# A nanobody against a YdhG-like protein from Aliicoccus persicus

A glutamate on an acidic helix sat at the heart of this site, touched by all three CDR loops of the starting nanobody. The target was a YdhG-like domain-containing protein from Aliicoccus persicus, possibly a single domain of it. All structures and binding effects described here were computed, and none was measured in a laboratory.

Target sequence: MDINEYLDGYSETQQAFVQEIFDWISEKYPQLKQEVKWNQPMYTHEGTYIIAFSLSKAHMSVSPEFKGMDVFKDKIEAAGYTHSKMLFRIKYTDKVDYDLLSEMIEFNIEDKAGYTKFWRG

Starting nanobody: QVQLAESGGGLVQAGGSLRLSCAASGRISSLSKMGWFRQAPGKERDFVAGILIRFNVLYYADSVKGRFTITRDNYKNTLYLQMDSLKPEDTAVYYCKGTLRNLQTLSGNDVWGQGTLVTVSS

Predicted starting complex, target first:
Amino acid sequence: MDINEYLDGYSETQQAFVQEIFDWISEKYPQLKQEVKWNQPMYTHEGTYIIAFSLSKAHMSVSPEFKGMDVFKDKIEAAGYTHSKMLFRIKYTDKVDYDLLSEMIEFNIEDKAGYTKFWRG
Amino acid sequence: QVQLAESGGGLVQAGGSLRLSCAASGRISSLSKMGWFRQAPGKERDFVAGILIRFNVLYYADSVKGRFTITRDNYKNTLYLQMDSLKPEDTAVYYCKGTLRNLQTLSGNDVWGQGTLVTVSS
């Protein structure tokens, strides 16, 4: 499944919201590969997990892996996003904190330098 | 290119303490990671403890948690490993490793120090 097939199941408003974020990631981080794995759009770096997304009716869920959730918990809360242990939620009506997304992406790129497995071991 | 030099190794009794230093010849902010590895005779080089510099995130191998502590002095560009409650199985050559910061590729430009011997007698 490619990203366009994944997005076809969602409203035009949801698609526009998510596509703006994905375009920003692809432009800022051209070294990352956009994929759909386990029915989730994600960005990988040389075969490792960097950040993934899942859409629902009311929000987009974002996961920078469990370590990213732990490291950025306070900043996620300060941005006004609800979260669980493995993901946080940006409502389609929320302001997107692109600085936070940049920090999460760059944290995972730097933390995984020299890493060869898909998931943190 | 950053160069790393370890010091502080020596002979110590079980239960004792040592403090290792890793001095960097350049700014440690040019590194994404710094850390300590150790190699006992006949064994592979094992991870001990490390820090993700920009984010100040610390990692410890299970075998050293609660006994070893990383600290750093940014003014001196030096990473420290405080080793407390030392055991004979901690005997090894300890190496400092740094990874140059690079957001473009996973291929690390790693730099290693020369190593410092720690011997823990029973």

Residues are numbered sequentially along each chain, without an antibody numbering scheme. The central glutamate was the target's Glu110, which shared its helix with Glu103, Glu106, Phe107, Ile109 and Asp111. The binder's CDR2 also reached the target's Lys67, Val71 and Phe72, while CDR3 extended toward His45, Glu46 and Gly114. Each variant was built on and compared with the baseline, the best design up to that point.

## 1. Position 106

Phenylalanine in place of Leu106, in the binder's CDR3, was computed to be neutral, and the baseline kept leucine. The ring rested against the target's His45, Glu46, Lys112 and Ala113, as leucine had. It also touched the target's Gly114, but the backbone hydrogen bonds to that residue and Glu46 disappeared, so packing may have offset lost bonding.

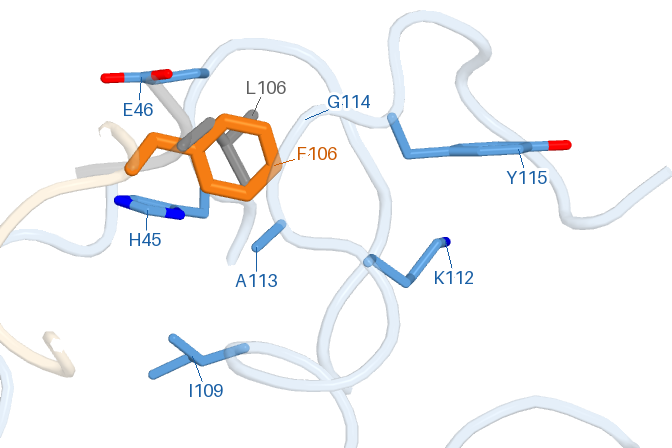
Phenylalanine (orange) in place of the binder's Leu106 (gray), with target residues including His45, Glu46 and Gly114 in blue. In every panel, a dashed line is a polar contact in that particular model; the description keeps to bonds found in a majority of the models.

## 2. Positions 28 and 105

Threonine in place of Ile28 in CDR1, together with arginine in place of Thr105 in CDR3, was expected to enhance affinity. Both were carried forward. Position 28 had no lasting target contact either way, and position 105 still only grazed the target's His45 and Glu46. The binder's Leu106 gained packing on the target's Ile109, while its Ser32 stopped packing on the target's Glu110. A positive charge near Glu46 may have helped, but this variant could not separate the mutations.

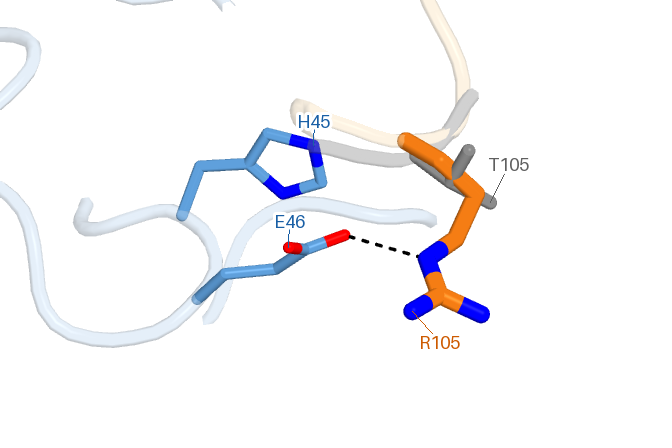
Arginine in place of the binder's Thr105, beside the target's His45 and Glu46.

## 3. Position 33

With arginine in place of Lys33 in CDR1, the design was computed to be less favorable. Lysine had packed on the target's Asp111 and hydrogen-bonded to the backbone there and at Ala113. Arginine bonded to the backbone of Glu110 and Asp111 but lost the packing, and the binder's Val57 left the target's Val71. The broader guanidinium group may have fitted less well despite its matching charge.

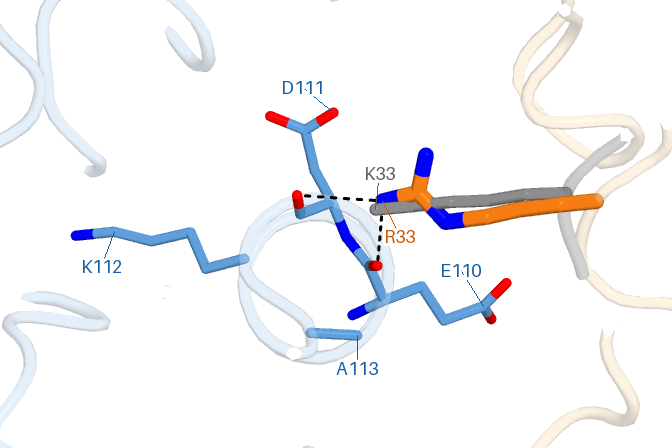
Arginine in place of the binder's Lys33, with target residues Glu110 through Ala113.

## 4. Position 55

Valine in place of Phe55 in CDR2 was expected to reduce affinity sharply. The ring had lain against the target's Phe72, Glu106 and Phe107, and the variant could not be docked reliably. Valine was probably too short to reach across this aromatic patch.

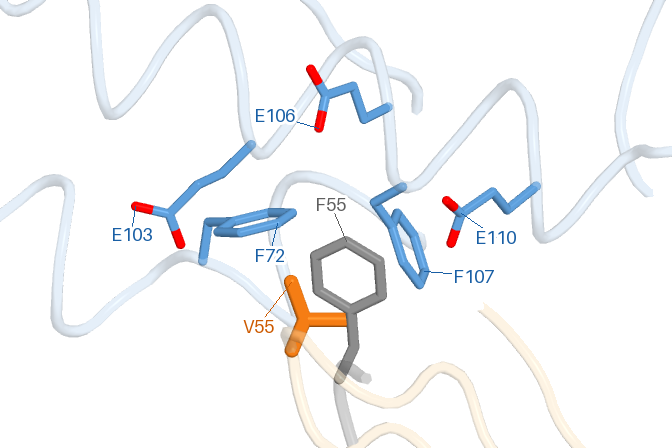
Valine in place of the binder's Phe55, near the target's Phe72, Glu106 and Phe107.

## 5. Position 103

Proline in place of Leu103 in CDR3 was computed to be highly unfavorable. Leucine had packed on the target's Glu106, Ile109 and Glu110, with a backbone hydrogen bond to Gln31. Proline held none of these, and the binder's Lys33, Gln104 and Leu106 also lost contacts. Its constrained backbone, which lacks an amide hydrogen, likely distorted the loop.

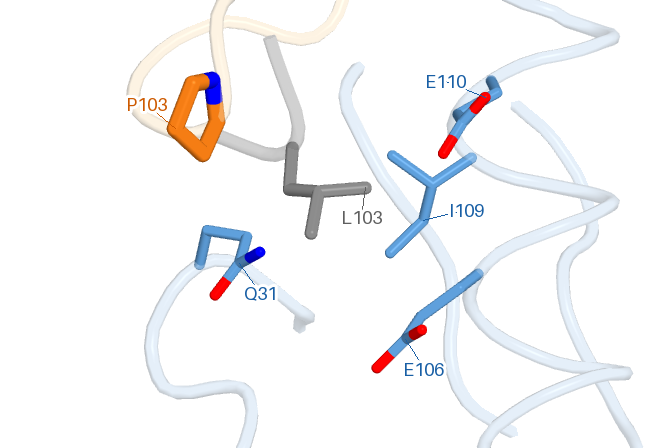
Proline in place of the binder's Leu103, with the target's Gln31, Glu106, Ile109 and Glu110.

## 6. Positions 54 and 105

A large reduction in affinity was expected from lysine in place of Arg54 in CDR2, combined with histidine in place of Arg105. Arg54 had formed salt bridges with the target's Glu106 and Glu110, and lysine kept only the first. His105 gained a hydrogen bond to the target's Glu46, though histidine is usually uncharged. Either mutation could have weakened the attraction to this acidic surface.

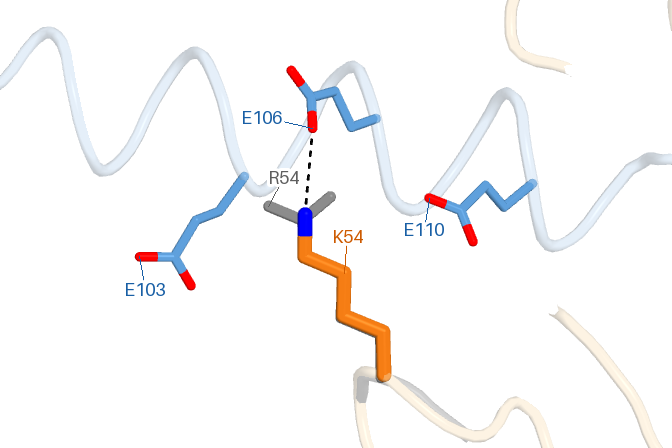
Lysine in place of the binder's Arg54, near the target's Glu103, Glu106 and Glu110.

## 7. Positions 54 and 59

Tyrosine in place of Arg54 and lysine in place of Tyr59, both in CDR2, were together computed to be very unfavorable. No dependable binding geometry emerged. The pair removed Arg54's salt bridges as well as Tyr59's packing on the target's Lys67 and hydrogen bond to its Asp111. The new lysine may also have been repelled by Lys67.

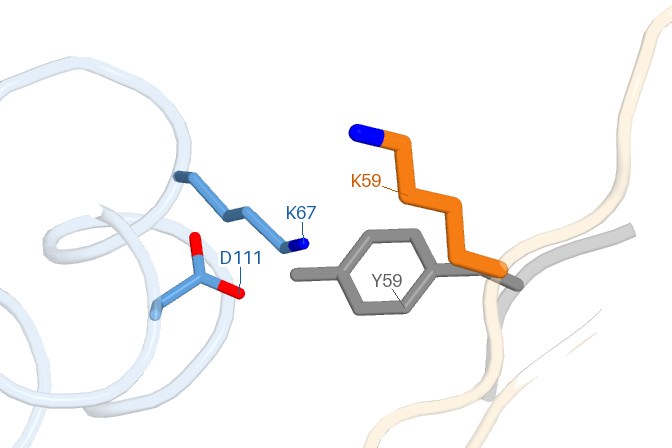
Lysine in place of the binder's Tyr59, with the target's Lys67 and Asp111.

## 8. Position 54

On its own, tyrosine in place of Arg54 was expected to reduce affinity greatly. The binder's placement was again uncertain, probably because a neutral ring could not replace the salt bridges to the target's Glu106 and Glu110. This mutation was thus enough to account for variant 7, leaving the effect of Lys59 unknown.

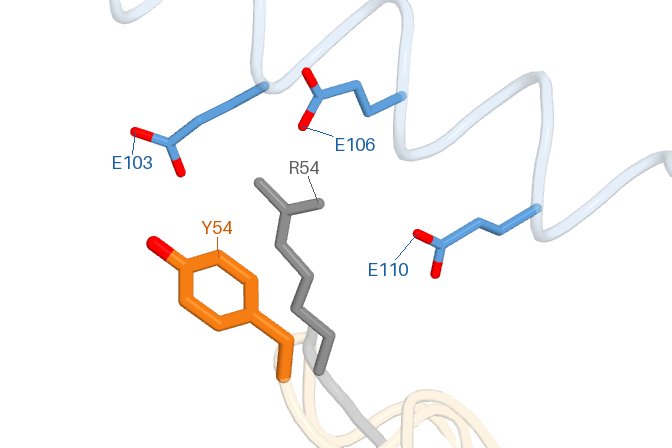
Tyrosine in place of the binder's Arg54, near the target's Glu103, Glu106 and Glu110.

## 9. Position 110

Tyrosine in place of Asp110, in the binder's CDR3, was computed to be favorable and joined the baseline. Aspartate had made no lasting contact, and tyrosine only brushed the target's Ala113 and Gly114. The binder's Lys33 and Leu106 even lost their contacts with Ala113. The contacts did not explain the gain, though shedding a negative charge near an acidic site may have helped.

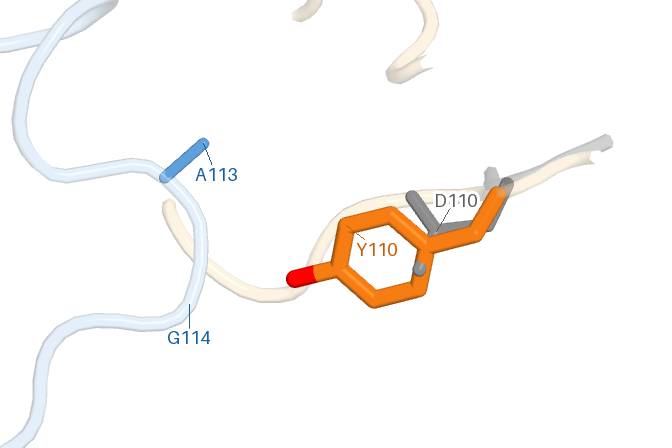
Tyrosine in place of the binder's Asp110, beside the target's Ala113 and Gly114.

## 10. Position 104

Asparagine in place of Gln104 in CDR3 was expected to reduce affinity. Glutamine's backbone hydrogen bond to the target's His45 gave way to faint contact with Gln31 and His45, although the binder's Leu106 regained the target's Ala113. Asparagine's different backbone preferences may have shifted the loop.

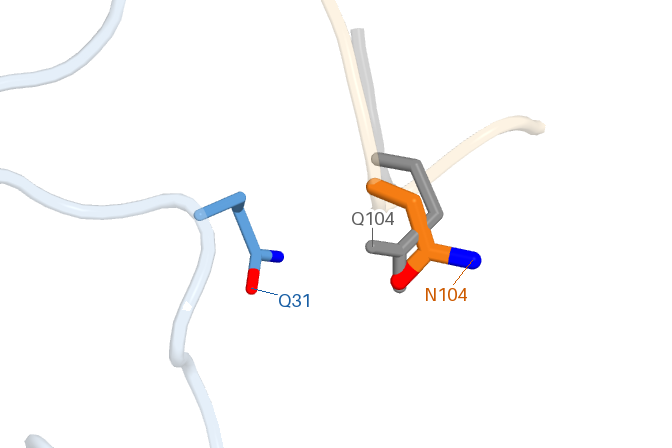
Asparagine in place of the binder's Gln104, near the target's Gln31.

## 11. Position 106

The computed effect of glycine in place of Leu106 was strongly unfavorable. In this baseline, leucine packed on the target's His45, Glu46, Thr48, Ile109 and Lys112 and made backbone hydrogen bonds to Glu46 and Gly114. Glycine merely skimmed His45 and Glu46, and the binder's Gln104 lost its bond to His45. Removing the side chain probably both emptied a niche and loosened the loop.

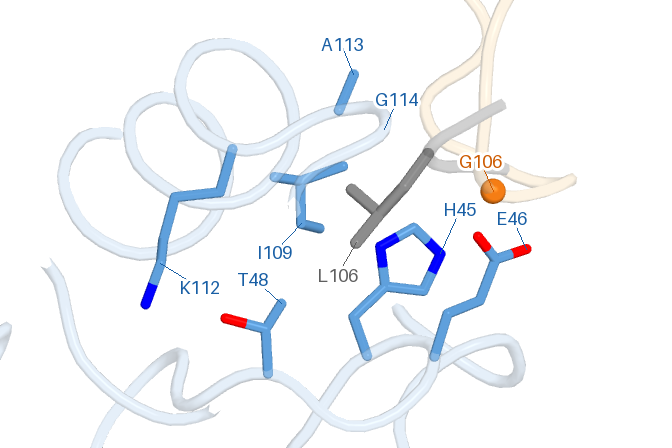
Glycine in place of the binder's Leu106, with target residues including His45, Thr48, Ile109 and Lys112.

## 12. Position 106

Arginine in place of Leu106 was expected to reduce affinity, though less severely than glycine. The backbone hydrogen bonds survived, but packing was confined to the target's Glu46 and Ala113. Since phenylalanine had been tolerated, the niche seemed to prefer nonpolar bulk to a flexible, charged side chain.

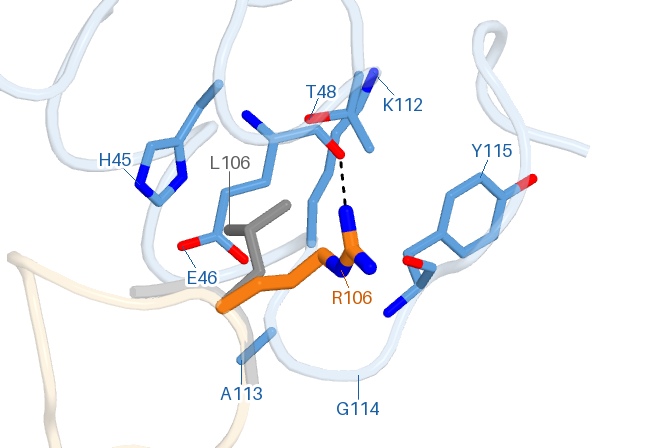
Arginine in place of the binder's Leu106, with target residues including Glu46, Ala113 and Gly114.

## 13. Position 105

Threonine in place of Arg105, a return to the starting residue, was computed to be unfavorable. Both side chains only grazed the target's His45 and Glu46, so direct contacts offered no explanation. The result suggested that arginine had contributed to the gain in variant 2, perhaps through longer-range attraction to Glu46.

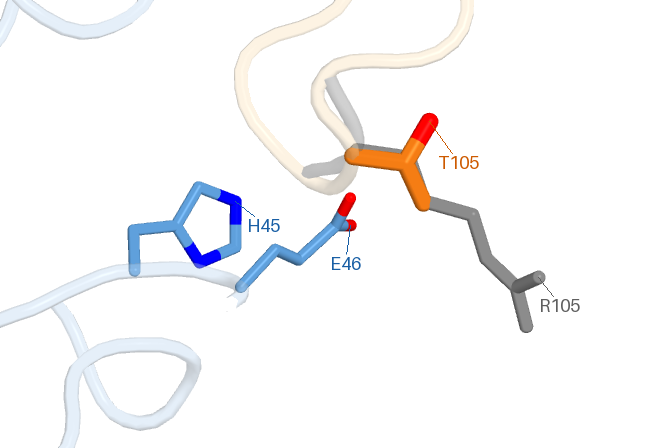
Threonine in place of the binder's Arg105, beside the target's His45 and Glu46.

## 14. Position 54

With leucine in place of Arg54, affinity was expected to fall steeply. The salt bridges to the target's Glu106 and Glu110 were no longer possible, and the complex could not be modelled with confidence. As with tyrosine, an uncharged side chain appeared ill suited to these glutamates.

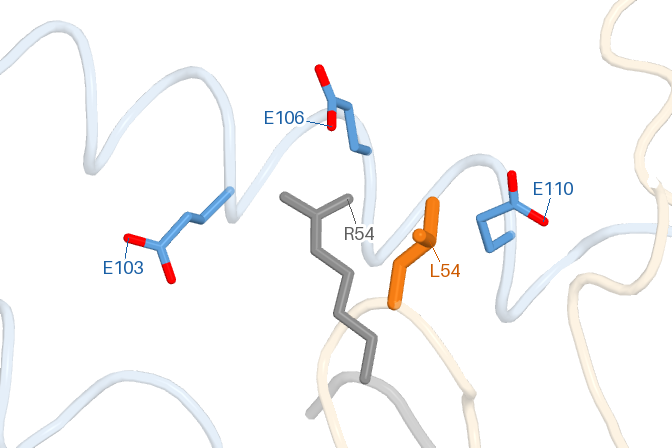
Leucine in place of the binder's Arg54, near the target's Glu103, Glu106 and Glu110.

## 15. Positions 56 and 104

Aspartate in place of Asn56 in CDR2, paired with leucine in place of Gln104, was computed to be unfavorable. Position 56 stayed clear of the target, and Leu104 kept the backbone hydrogen bond to the target's His45. The unchanged contacts left the result unexplained. Added negative charge was a possible cause, but neither mutation was tested alone.

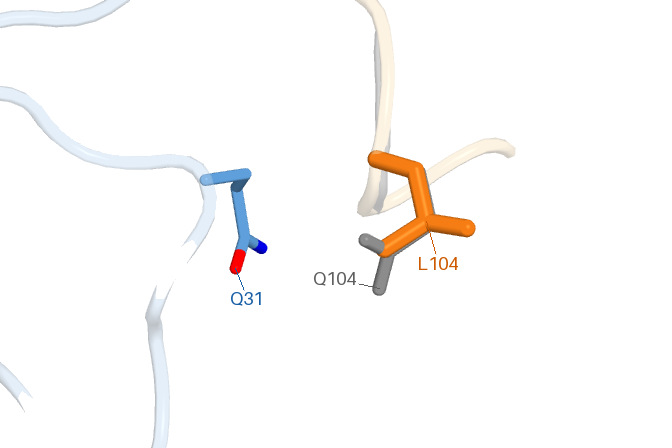
Leucine in place of the binder's Gln104, near the target's Gln31.

## 16. Position 52

Histidine in place of Leu52 in CDR2 was expected to enhance affinity, and it entered the baseline. It preserved leucine's packing on the target's Phe107, Glu110 and Asp111 and added a hydrogen bond to Glu110. That glutamate lost its salt bridge with the binder's Arg54, and the binder's Ser32 switched from bonding with it to packing on it. The binder's Val57 also gained contact with the target's Phe107. A ring that can both pack and donate a hydrogen bond plausibly suited this partly aromatic, partly acidic spot.

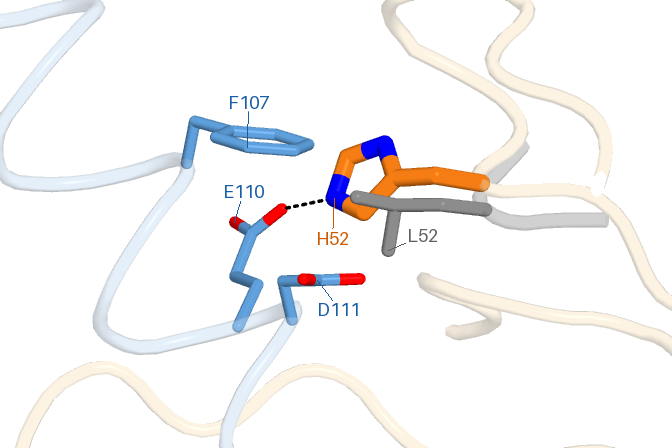
Histidine in place of the binder's Leu52, with the target's Phe107, Glu110 and Asp111.

## 17. Position 102

Isoleucine in place of Asn102 in CDR3 was computed to be markedly unfavorable. Asparagine had scarcely touched the target's Ile109, whereas isoleucine packed on His45, Ile109 and Ala113. However, the binder's Arg101, Gln104 and Arg105 lost their respective interactions with the target's Glu110, His45 and Glu46, the last a salt bridge in this baseline. The new packing apparently came at the cost of displacing the loop.

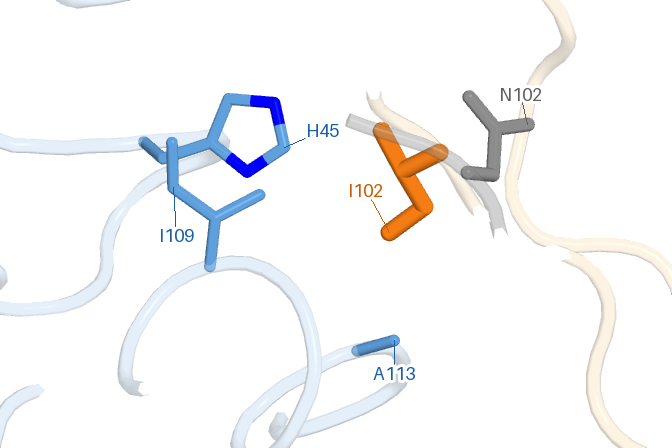
Isoleucine in place of the binder's Asn102, with the target's His45, Ile109 and Ala113.

## 18. Positions 57 and 106

Isoleucine in place of Val57 in CDR2, along with tyrosine in place of Leu106, was expected to reduce affinity drastically. Valine had packed on the target's Val71 and Phe107, and leucine had filled the niche beside its His45 and Ile109. The variant had no trustworthy bound arrangement. Either larger side chain might have crowded its site, and their effects could not be told apart.

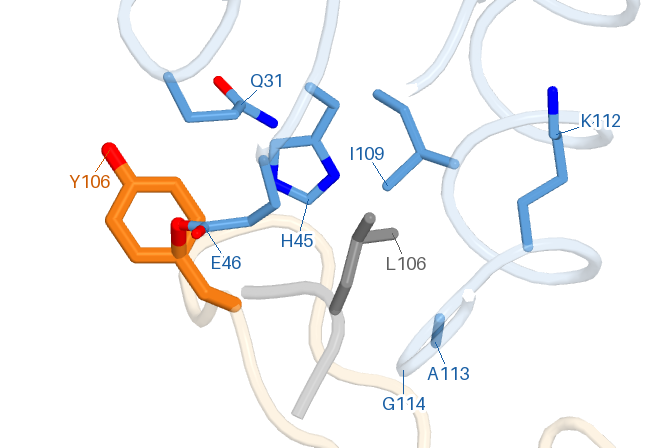
Tyrosine in place of the binder's Leu106, with target residues including His45, Glu46, Ile109 and Gly114.

## The final design

The best design overall was variant 16, which carried Thr28, His52, Arg105 and Tyr110. It was computed to be far more favorable than the start, and its interface was predicted with confidence.

Final sequence: QVQLAESGGGLVQAGGSLRLSCAASGRTSSLSKMGWFRQAPGKERDFVAGIHIRFNVLYYADSVKGRFTITRDNYKNTLYLQMDSLKPEDTAVYYCKGTLRNLQRLSGNYVWGQGTLVTVSS

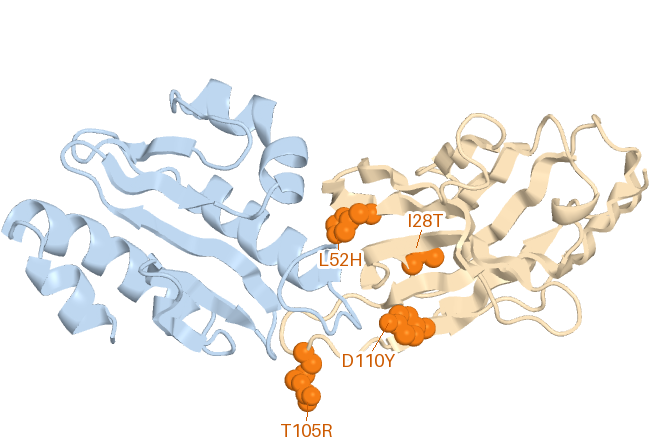
The final complex, with the target in pale blue, the binder in pale orange and the side chains that differ from the start as orange spheres.

## What the predictions favored

Against the target's acidic helix, the predictions favored arginine at binder position 54, pairing with Glu106, and histidine at 52, packing on Phe107 and bonding to Glu110. Lysine was preferred to arginine at 33, beside the target's Asp111. The binder's Phe55 covered the target's Phe72 and Phe107, supported by Val57 and Tyr59, neither of which was changed alone.

In CDR3, the predictions favored leucine at 103 and a sizeable nonpolar residue, leucine or phenylalanine, at 106. Arg105 near the target's Glu46 and tyrosine rather than aspartate at 110 also suited the site, while the untested Arg101 paired with the target's Glu110.

The changes to avoid were an uncharged residue at 54, a small one at 55, glycine or arginine at 106, and those that appeared to unsettle CDR3: isoleucine at 102, proline at 103 and asparagine at 104.